Biochemist: The target is the phage tail terminator protein from Turicimonas muris, or possibly one domain of it: MNFDINRVIEHIRGTCSSFEGRVAGAVQYAENALKTEENPDYPCAYVVLDNETAEDNVGMNEYDQKVNLTFSVIVFVANAELGDRRGQLMNDQIALLRPEVFKSLLRYSPDKSLFTPFEFESGSVIYMDAVRMIYSFDFSTSYRLAYDDTWQKVEQSDLAQYKQAQVDLLVNQTDPVTGIYSVGDK

The starting binder is this minibinder: QNLGEEAGDLPPYSPKVLKVALQEAKQGNFTKEKRKEMAEDVKKALKYFEYSEETRKLMEKLIKALES

Predicted complex (target, then binder):
């Protein structure tokens, strides 16, 4: 089960014009957030995986397990003005970005067959100083693990190949007069 | 968040960014040049600024991972 962060990044790039394409992933977040020097162009955003939490397997006969996944859209905004209201102007920028981010992500899914539509979980200021604010929008989705995702599936595929080779050998050697297949021919 | 960090010129080091950076460093997702640059920046921050124990511990782990 692969949650494709790149599809989420591309979706935000195409739907949130305020970032002007400045949307990237965890590597760029780490590189840019740890700098002590020049700010990159703001506003910008980084999409990072946060957490996966599995619920109990509820399958009685076949594996069935829900996995909850959270990710963050981490937004950087710069202080655009030199004045007494630096925090207010950065808060105003987040307030303008919030509806744009929500319209991009609420009920979106990068693959509707695998991942539930996104839900908003929380928003918070991660960091703020006189130069920048870093704000996180946290979203959740879920997927399920099933029989096809299990080692049992791999074992069944290997066994089926072995049983087919046995049948092929019997056909090439002699006429199989004692029934055609055993019970384990699946 | 680390509440012991001063506003202004301090790097925006938080447990969240440090945990992300540590994970990416352990996976080998930075170039050799970036690892060297990042490690020097984190060491410089530790020398000149004070952080909470949690943040400082993560910074030290990150330096080790970047230089390994």
């Amino acid at each position: 089960m692969n949650f494709d962060i790149n599809r989420v990044i591309e979706h935000i790039r195409g739907t949130c014009s305020s970032f002007e394409g400045r949307v990237a992933g965890a590597v760029q977040y780490a590189e840019n957030a740890l700098k002590t020097e020049e700010n990159p162009d703001y506003p910008c955003a980084y999409v990072v995986l946060d957490n996966e939490t599995a619920e109990d397997n509820v399958g009685m006969n076949e594996y069935d397990q829900k996995v909850n996944l959270t990710f963050s859209v981490i937004v950087f905004v710069a202080n655009a003005e030199l004045g007494d209201r630096r925090g207010q102007l950065m808060n105003d920028q987040i307030a303008l970005l919030r509806p744009e981010v929500f319209k991009s992500l609420l009920r979106y899914s990068p693959d509707k067959s695998l991942f539930t539509p996104f839900e908003f979980e929380s928003g918070s200021v991660i960091y703020m100083d006189a130069v920048r604010m870093i704000y996180s929008f946290d979203f959740s989705t879920s997927y399920r693990l099933a029989y096809d995702d299990t080692w049992q599936k791999v074992e069944q595929s290997d066994l089926a190949q072995y049983k087919q080779a046995q049948v092929d050998l019997l056909v090439n050697q002699t006429d199989p007069v004692t029934g055609i297949y055993s019970v384990g021919d699946k | 968040q680390n509440l012991g960090e001063e506003a202004g010129d301090l790097p925006p080091y938080s447990p969240k960014v440090l945990k992300v950076a540590l994970q990416e460093a352990k996976q080998g997702n930075f170039t050799k040049e970036k690892r060297k640059e990042m490690a020097e920046d984190v060491k410089k921050a530790l020398k000149y600024f004070e952080y909470s124990e949690e943040t400082r511990k993560l910074m030290e782990k990150l330096i080790k991972a970047l230089e390994s």

Structural biologist: Every structure and outcome we discuss is computed, and no affinity here is measured.

Biochemist: How does Glu5Leu + Pro11Met + Lys16Arg affect recognition? Binder Glu5 has no steady contact, Pro11 rests on target Thr36, and Lys16 hydrogen-bonds to target Ser72 and forms a salt bridge with Asp138.

Structural biologist: Predicted recognition suffers. No reliable pose emerges, and with three simultaneous swaps I can't single out a cause.

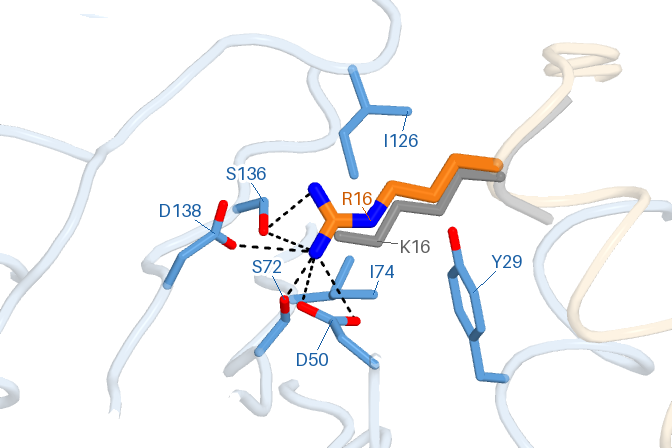
Lys16Arg near target Asp50, Ser72 and Asp138, with the old side chain gray, the new one orange and target residues blue. Here and below, any dashes link polar atoms that lie close in one sampled model; only those that persist from model to model count as bonds in the text.

Biochemist: Evaluate Glu5Lys + Pro11Ile + Phe30Leu: better, worse or equivalent? The binder's Phe30 lies against target Val27, Ala30 and Glu31.

Structural biologist: A worse binder, as modelled, with uncertain placement. Leucine may cover that helical patch less fully than an aromatic ring, but the other swaps could equally be responsible.

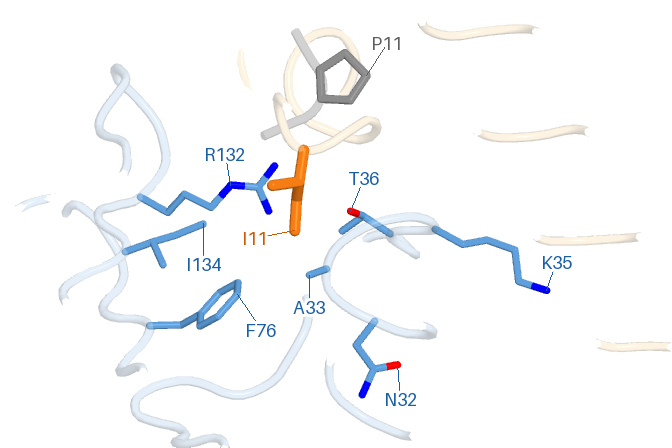
Pro11Ile near target Ala33, Thr36 and Ile134.

Biochemist: Does binding get better or worse with Lys16Arg alone, at the position facing target Ser72 and Asp138?

Structural biologist: Most likely neither, by the prediction. Arginine keeps both partners and adds a salt bridge to target Asp50 and a hydrogen bond to Ser136. Either positive side chain seems to suit this acidic site, and extra contacts needn't bring a gain. The starting design remains the running best.

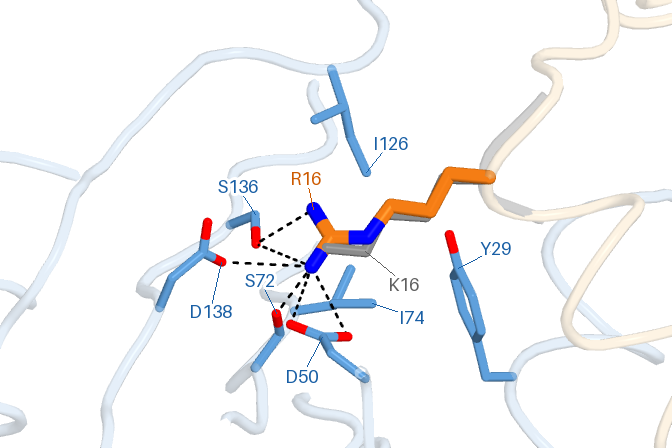
Lys16Arg with target Asp50, Ser72, Ser136 and Asp138.

Biochemist: Should I prioritize Glu5Phe + Pro11Phe + Met59Leu? Of those binder residues, only Pro11 steadily touches the target, at Thr36.

Structural biologist: No, predicted binding falls, and the complex can't be modelled with confidence. Every setback so far replaces both Glu5 and Pro11, so their effects remain entangled.

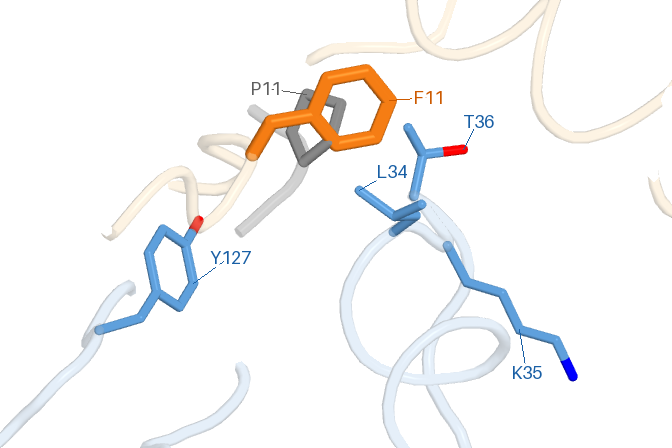
Pro11Phe near target Leu34, Thr36 and Tyr127.

Biochemist: Any benefit from Val20Ile? That valine, in the binder's second helix, sits against target Ala26 and Tyr29.

Structural biologist: None, it's a predicted liability, leaving no dependable pose. Isoleucine adds just one carbon, which suggests a snug fit against the target's helix.

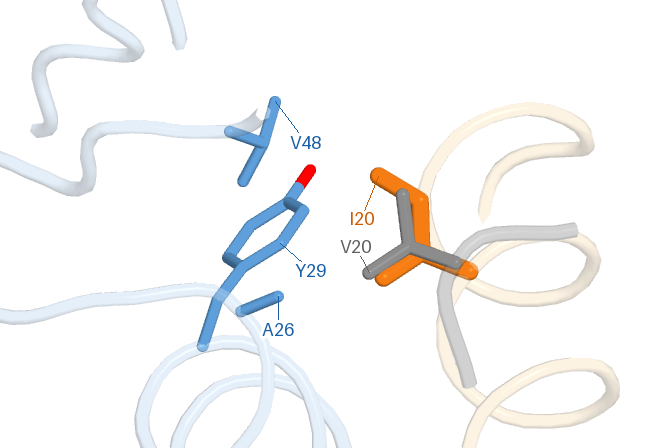
Val20Ile with target Ala26, Tyr29 and Val48.

Biochemist: With Glu24Gln, is binding tightened or loosened? Binder Glu24, a turn further along, touches target Ala26 and Val27.

Structural biologist: Tightened, by the look of the model. Glutamine keeps those contacts, and a neutral amide is probably easier to place against nonpolar residues than a charge. Elsewhere, binder Met38 gains contact with target Leu34, while Lys16 loses its bridge to target Asp138. This becomes the running best.

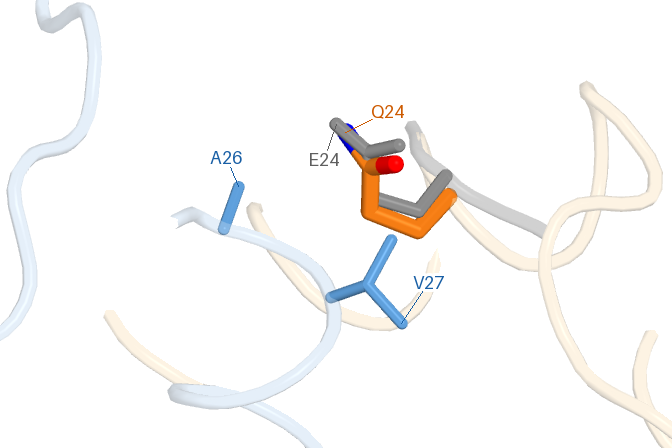
Glu24Gln with target Ala26 and Val27.

Biochemist: What does Gln1Asn + Tyr13Leu + Lys34Thr do to recognition? Binder Gln1 has no steady partner. Tyr13 leans on target Leu34 and hydrogen-bonds to its backbone, and binder Lys34 touches target Glu31, close to the similarly charged Lys35.

Structural biologist: Predicted recognition suffers badly, with no trustworthy pose. Leucine can't make tyrosine's side-chain hydrogen bond, but this variant doesn't show whether that is the cause.

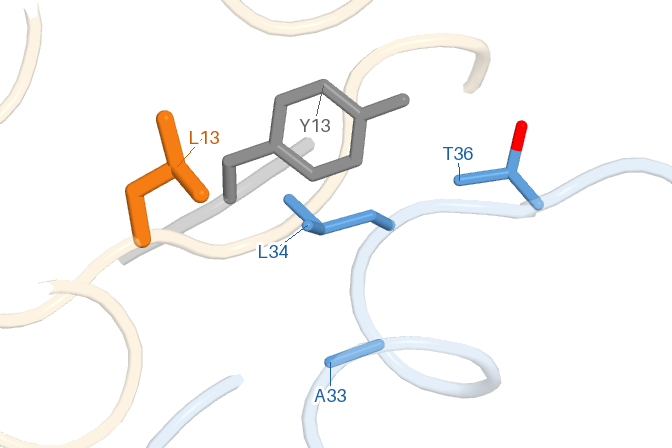
Tyr13Leu with target Ala33, Leu34 and Thr36.

Biochemist: Evaluate Pro11Met by itself. In the running best, that loop proline only grazes target Tyr127.

Structural biologist: A worse binder in the prediction, and its position is unresolved. Proline restrains the backbone, so replacing it might loosen the loop without enough compensation in this setting.

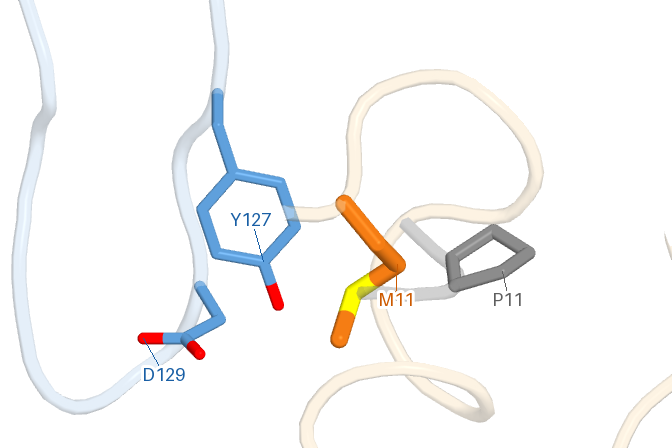
Pro11Met near target Tyr127 and Asp129, with the variant laid onto the earlier design's pose.

Biochemist: Is binding better or worse with Lys16Ala? The binder's lysine now pairs with target Asp50, hydrogen-bonds to Ser72 and lies along Ile74.

Structural biologist: Much worse, the model suggests, with no convincing pose. Alanine has neither the charge nor the reach for those strand residues. Since arginine is tolerated in the starting design, I infer that a long, positive side chain matters here.

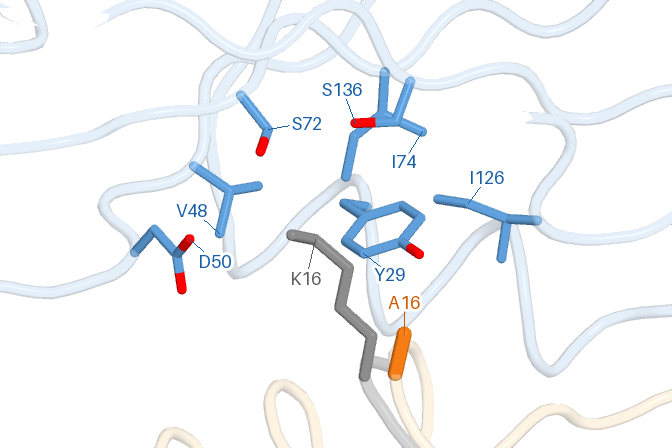
Lys16Ala with target Asp50, Ser72 and Ile74.

Biochemist: Should I prioritize Pro11Met + Asp41Tyr + Leu62Ala? Contacts there are faint: binder Pro11 brushes target Tyr127, Asp41 brushes target Leu34 and Lys35, and Leu62 brushes target Leu34.

Structural biologist: Yes, predicted binding rises sharply, making this the running best. Met11 nestles against target Thr36, Tyr127 and Ile134, Tyr41 rests on target Lys35, and Ala62 has no steady contact. Binder Asp9 also gains a backbone hydrogen bond to target Thr36. Fuller packing may explain it, but Pro11Met alone is unfavorable, so the credit belongs to the combination.

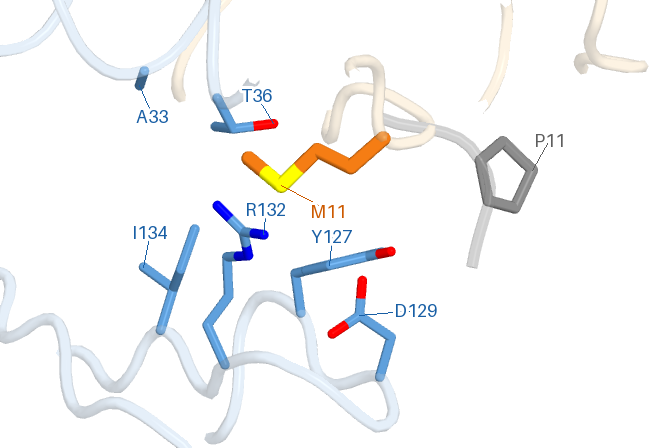
Pro11Met with target Thr36, Tyr127 and Ile134, with the old binder laid onto the new pose.

Biochemist: Any benefit from Lys16Arg + Val17Ile + Val20Ile? Binder Lys16 engages target Asp50, Ser72 and Ile74. Val17 touches target Tyr29, Ala33 and Leu34, and Val20 touches target Ala26 and Tyr29.

Structural biologist: None, it's a large predicted liability. Arg16 retains only Ser72, Ile17 trades Leu34 for target Ala30, and Ile20 adds target Val48. Binder Glu37 also meets target Lys35. Three larger side chains on one face may keep the helix from seating well.

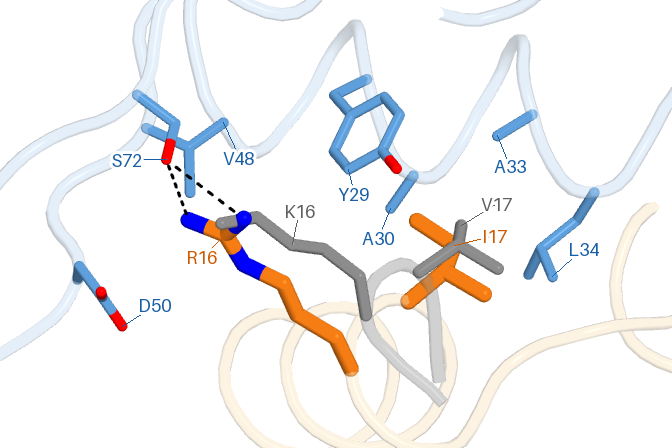
Lys16Arg and Val17Ile with target Tyr29, Ala30, Leu34, Asp50 and Ser72.

Biochemist: Does Val20Ile alone tighten or loosen this running best, where the valine still faces target Ala26 and Tyr29?

Structural biologist: It loosens it greatly, as computed. Isoleucine keeps both and reaches target Val48, but binder Lys16 loses contact with target Ile74. The swap now hurts in two backgrounds, which supports a size limit.

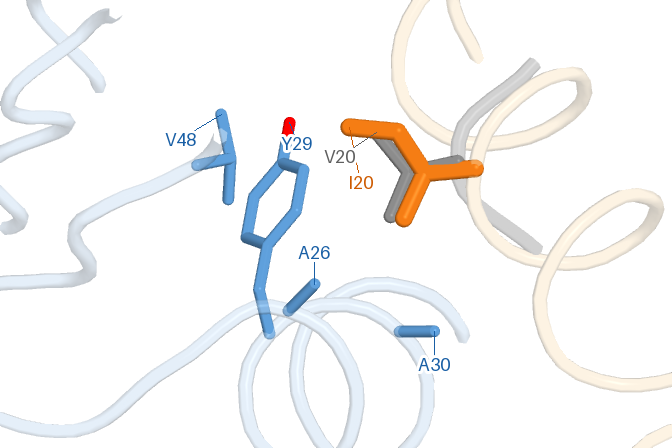
Val20Ile with target Ala26, Tyr29, Ala30 and Val48.

Biochemist: How is recognition with Lys16Arg + Val20Ile + Tyr41Arg? The first two positions face the target's Asp50 and Tyr29 sites, and Tyr41, in the binder's third helix, rests on target Lys35.

Structural biologist: Predicted recognition suffers heavily, and no pose is credible. Val20Ile could account for that by itself, so we learn little about either arginine.

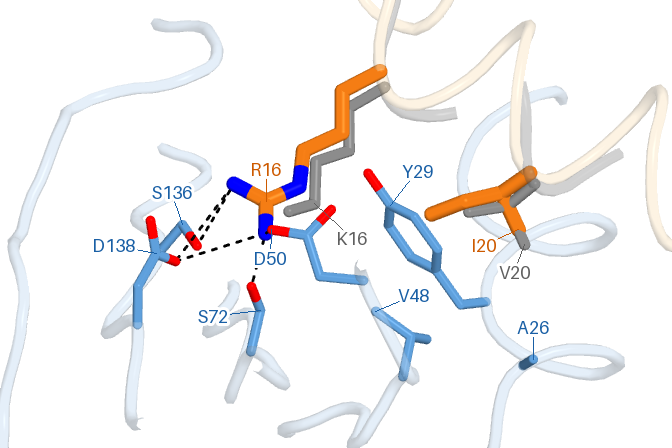
Lys16Arg and Val20Ile with target Ala26, Tyr29, Asp50 and Asp138.

Biochemist: Evaluate Val17Ile alone, where the binder meets target Tyr29, Ala33 and Leu34.

Structural biologist: A much worse binder, by the model. Isoleucine again exchanges Leu34 for target Ala30, and binder Lys16 loses its salt bridge to target Asp50. The extra bulk probably nudges the helix enough to disturb the neighboring lysine.

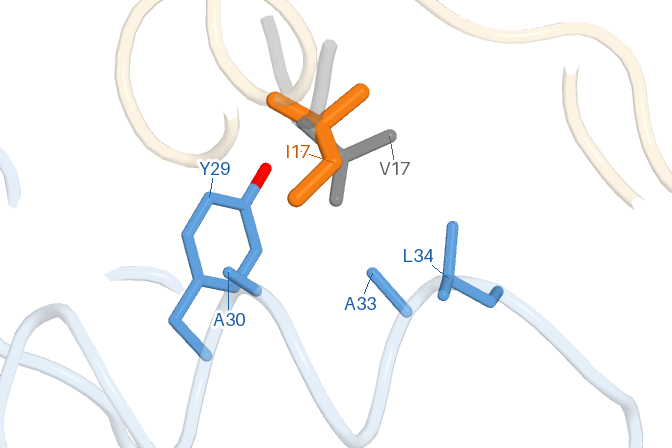
Val17Ile with target Tyr29, Ala30, Ala33 and Leu34.

Biochemist: Better or worse with Met11Asn? The binder's methionine lies against target Thr36, Tyr127 and Ile134.

Structural biologist: Far worse, most likely, as the prediction no longer settles on a pose. Short, polar asparagine is presumably a poor substitute for a flexible, greasy chain on this largely nonpolar patch.

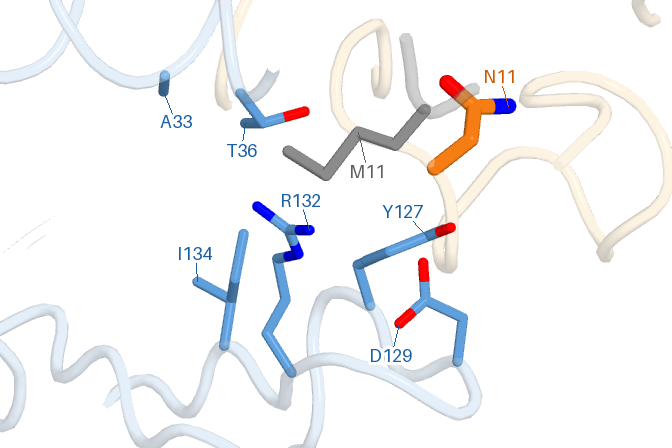
Met11Asn near target Thr36, Tyr127 and Ile134, with the variant laid onto the earlier design's pose.

Biochemist: Should I prioritize Pro12Glu? This binder loop residue touches target Tyr127.

Structural biologist: No particular reason, since predicted binding is about unchanged. Glutamate only skims Tyr127, binder Asp9 loses its hydrogen bond to target Thr36, and Met11 loses target Ile134. Those contacts seem dispensable, and the running best keeps its proline.

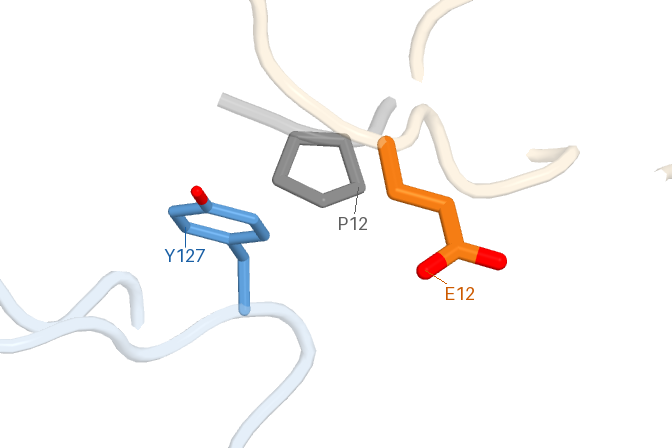
Pro12Glu with target Tyr127.

Biochemist: Any benefit from Tyr13Leu + Lys34Thr + Tyr41Arg? Binder Tyr13 touches and hydrogen-bonds to target Leu34, Lys34 lies on target Glu31 near Lys35, and Tyr41 rests on that same Lys35.

Structural biologist: Yes, a large predicted benefit, and this becomes the running best. The pose shifts. Leu13 and Arg41 both contact target Leu34, and Arg41 hydrogen-bonds to target Tyr127. Thr34 keeps Glu31 and hydrogen-bonds to Lys35, plausibly relieving repulsion between two lysines. Binder Glu37 gains Lys35 too, and Met11 trades target Ile134 for Met128, while the Asp9 bond to Thr36 and the Pro12 contact with Tyr127 disappear. All three swaps also occur in poorer variants, so context seems to matter, and none earns separate credit.

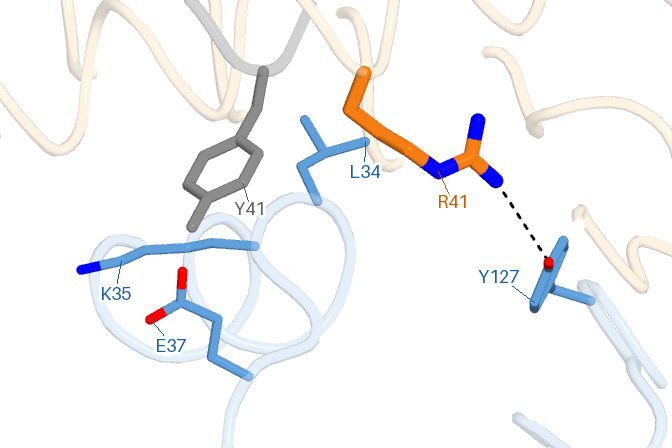
Tyr41Arg with target Leu34, Lys35, Glu37 and Tyr127.

Biochemist: With Leu10His + Met11His + Gln24Tyr, is binding tightened or loosened? Binder Leu10 touches target Met128 and Asp129, with a backbone-to-backbone hydrogen bond to Met128. Met11 spans target Val125 through Met128, and Gln24 touches target Ala26 and Val27.

Structural biologist: Greatly loosened, in the prediction, with no reliable placement. Polar histidine rings may fit that strand less well than leucine and methionine, though the bulky tyrosine could also be responsible.

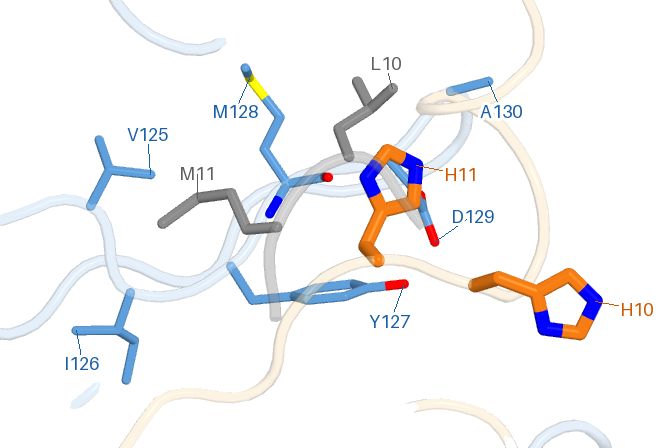
Leu10His and Met11His beside target Val125 through Ala130.

Biochemist: Which design comes out best overall?

Structural biologist: The one carrying Pro11Met + Tyr13Leu + Glu24Gln + Lys34Thr + Asp41Arg + Leu62Ala, with position 41 changed by way of tyrosine. It is predicted to bind far better than the start, with a confidently modelled interface: QNLGEEAGDLMPLSPKVLKVALQQAKQGNFTKETRKEMAERVKKALKYFEYSEETRKLMEKAIKALES

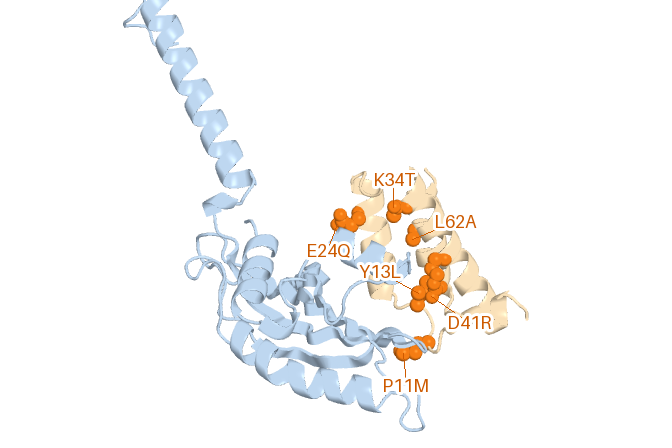
The whole final complex, with the target pale blue, the binder pale orange and side chains that differ from the start as orange spheres.

Biochemist: So what does this target want from a binder?

Structural biologist: The predictions favor a long, positive side chain at binder position 16, where lysine reaches target Asp50, Ser72, Ile74 and Asp138. Against the target helix from Ala26 to Leu34, they favor compact valines at 17 and 20 and neutral glutamine at 24. Binder Phe30 covers that helix too, though it is never swapped alone.

Along the target strand around Tyr127 and Met128, the best model uses hydrophobic Leu10 and Met11, while position 12 looks tolerant. Binder Leu13, Met38, Arg41 and Val42 surround target Leu34, and polar Thr34 and acidic Glu37 meet target Lys35.

The predictions argue against shortening position 16 to alanine, enlarging either valine even to isoleucine, or putting a short polar residue at 11. The largest predicted gains come from combinations, so each swap needs judging alongside its neighbors.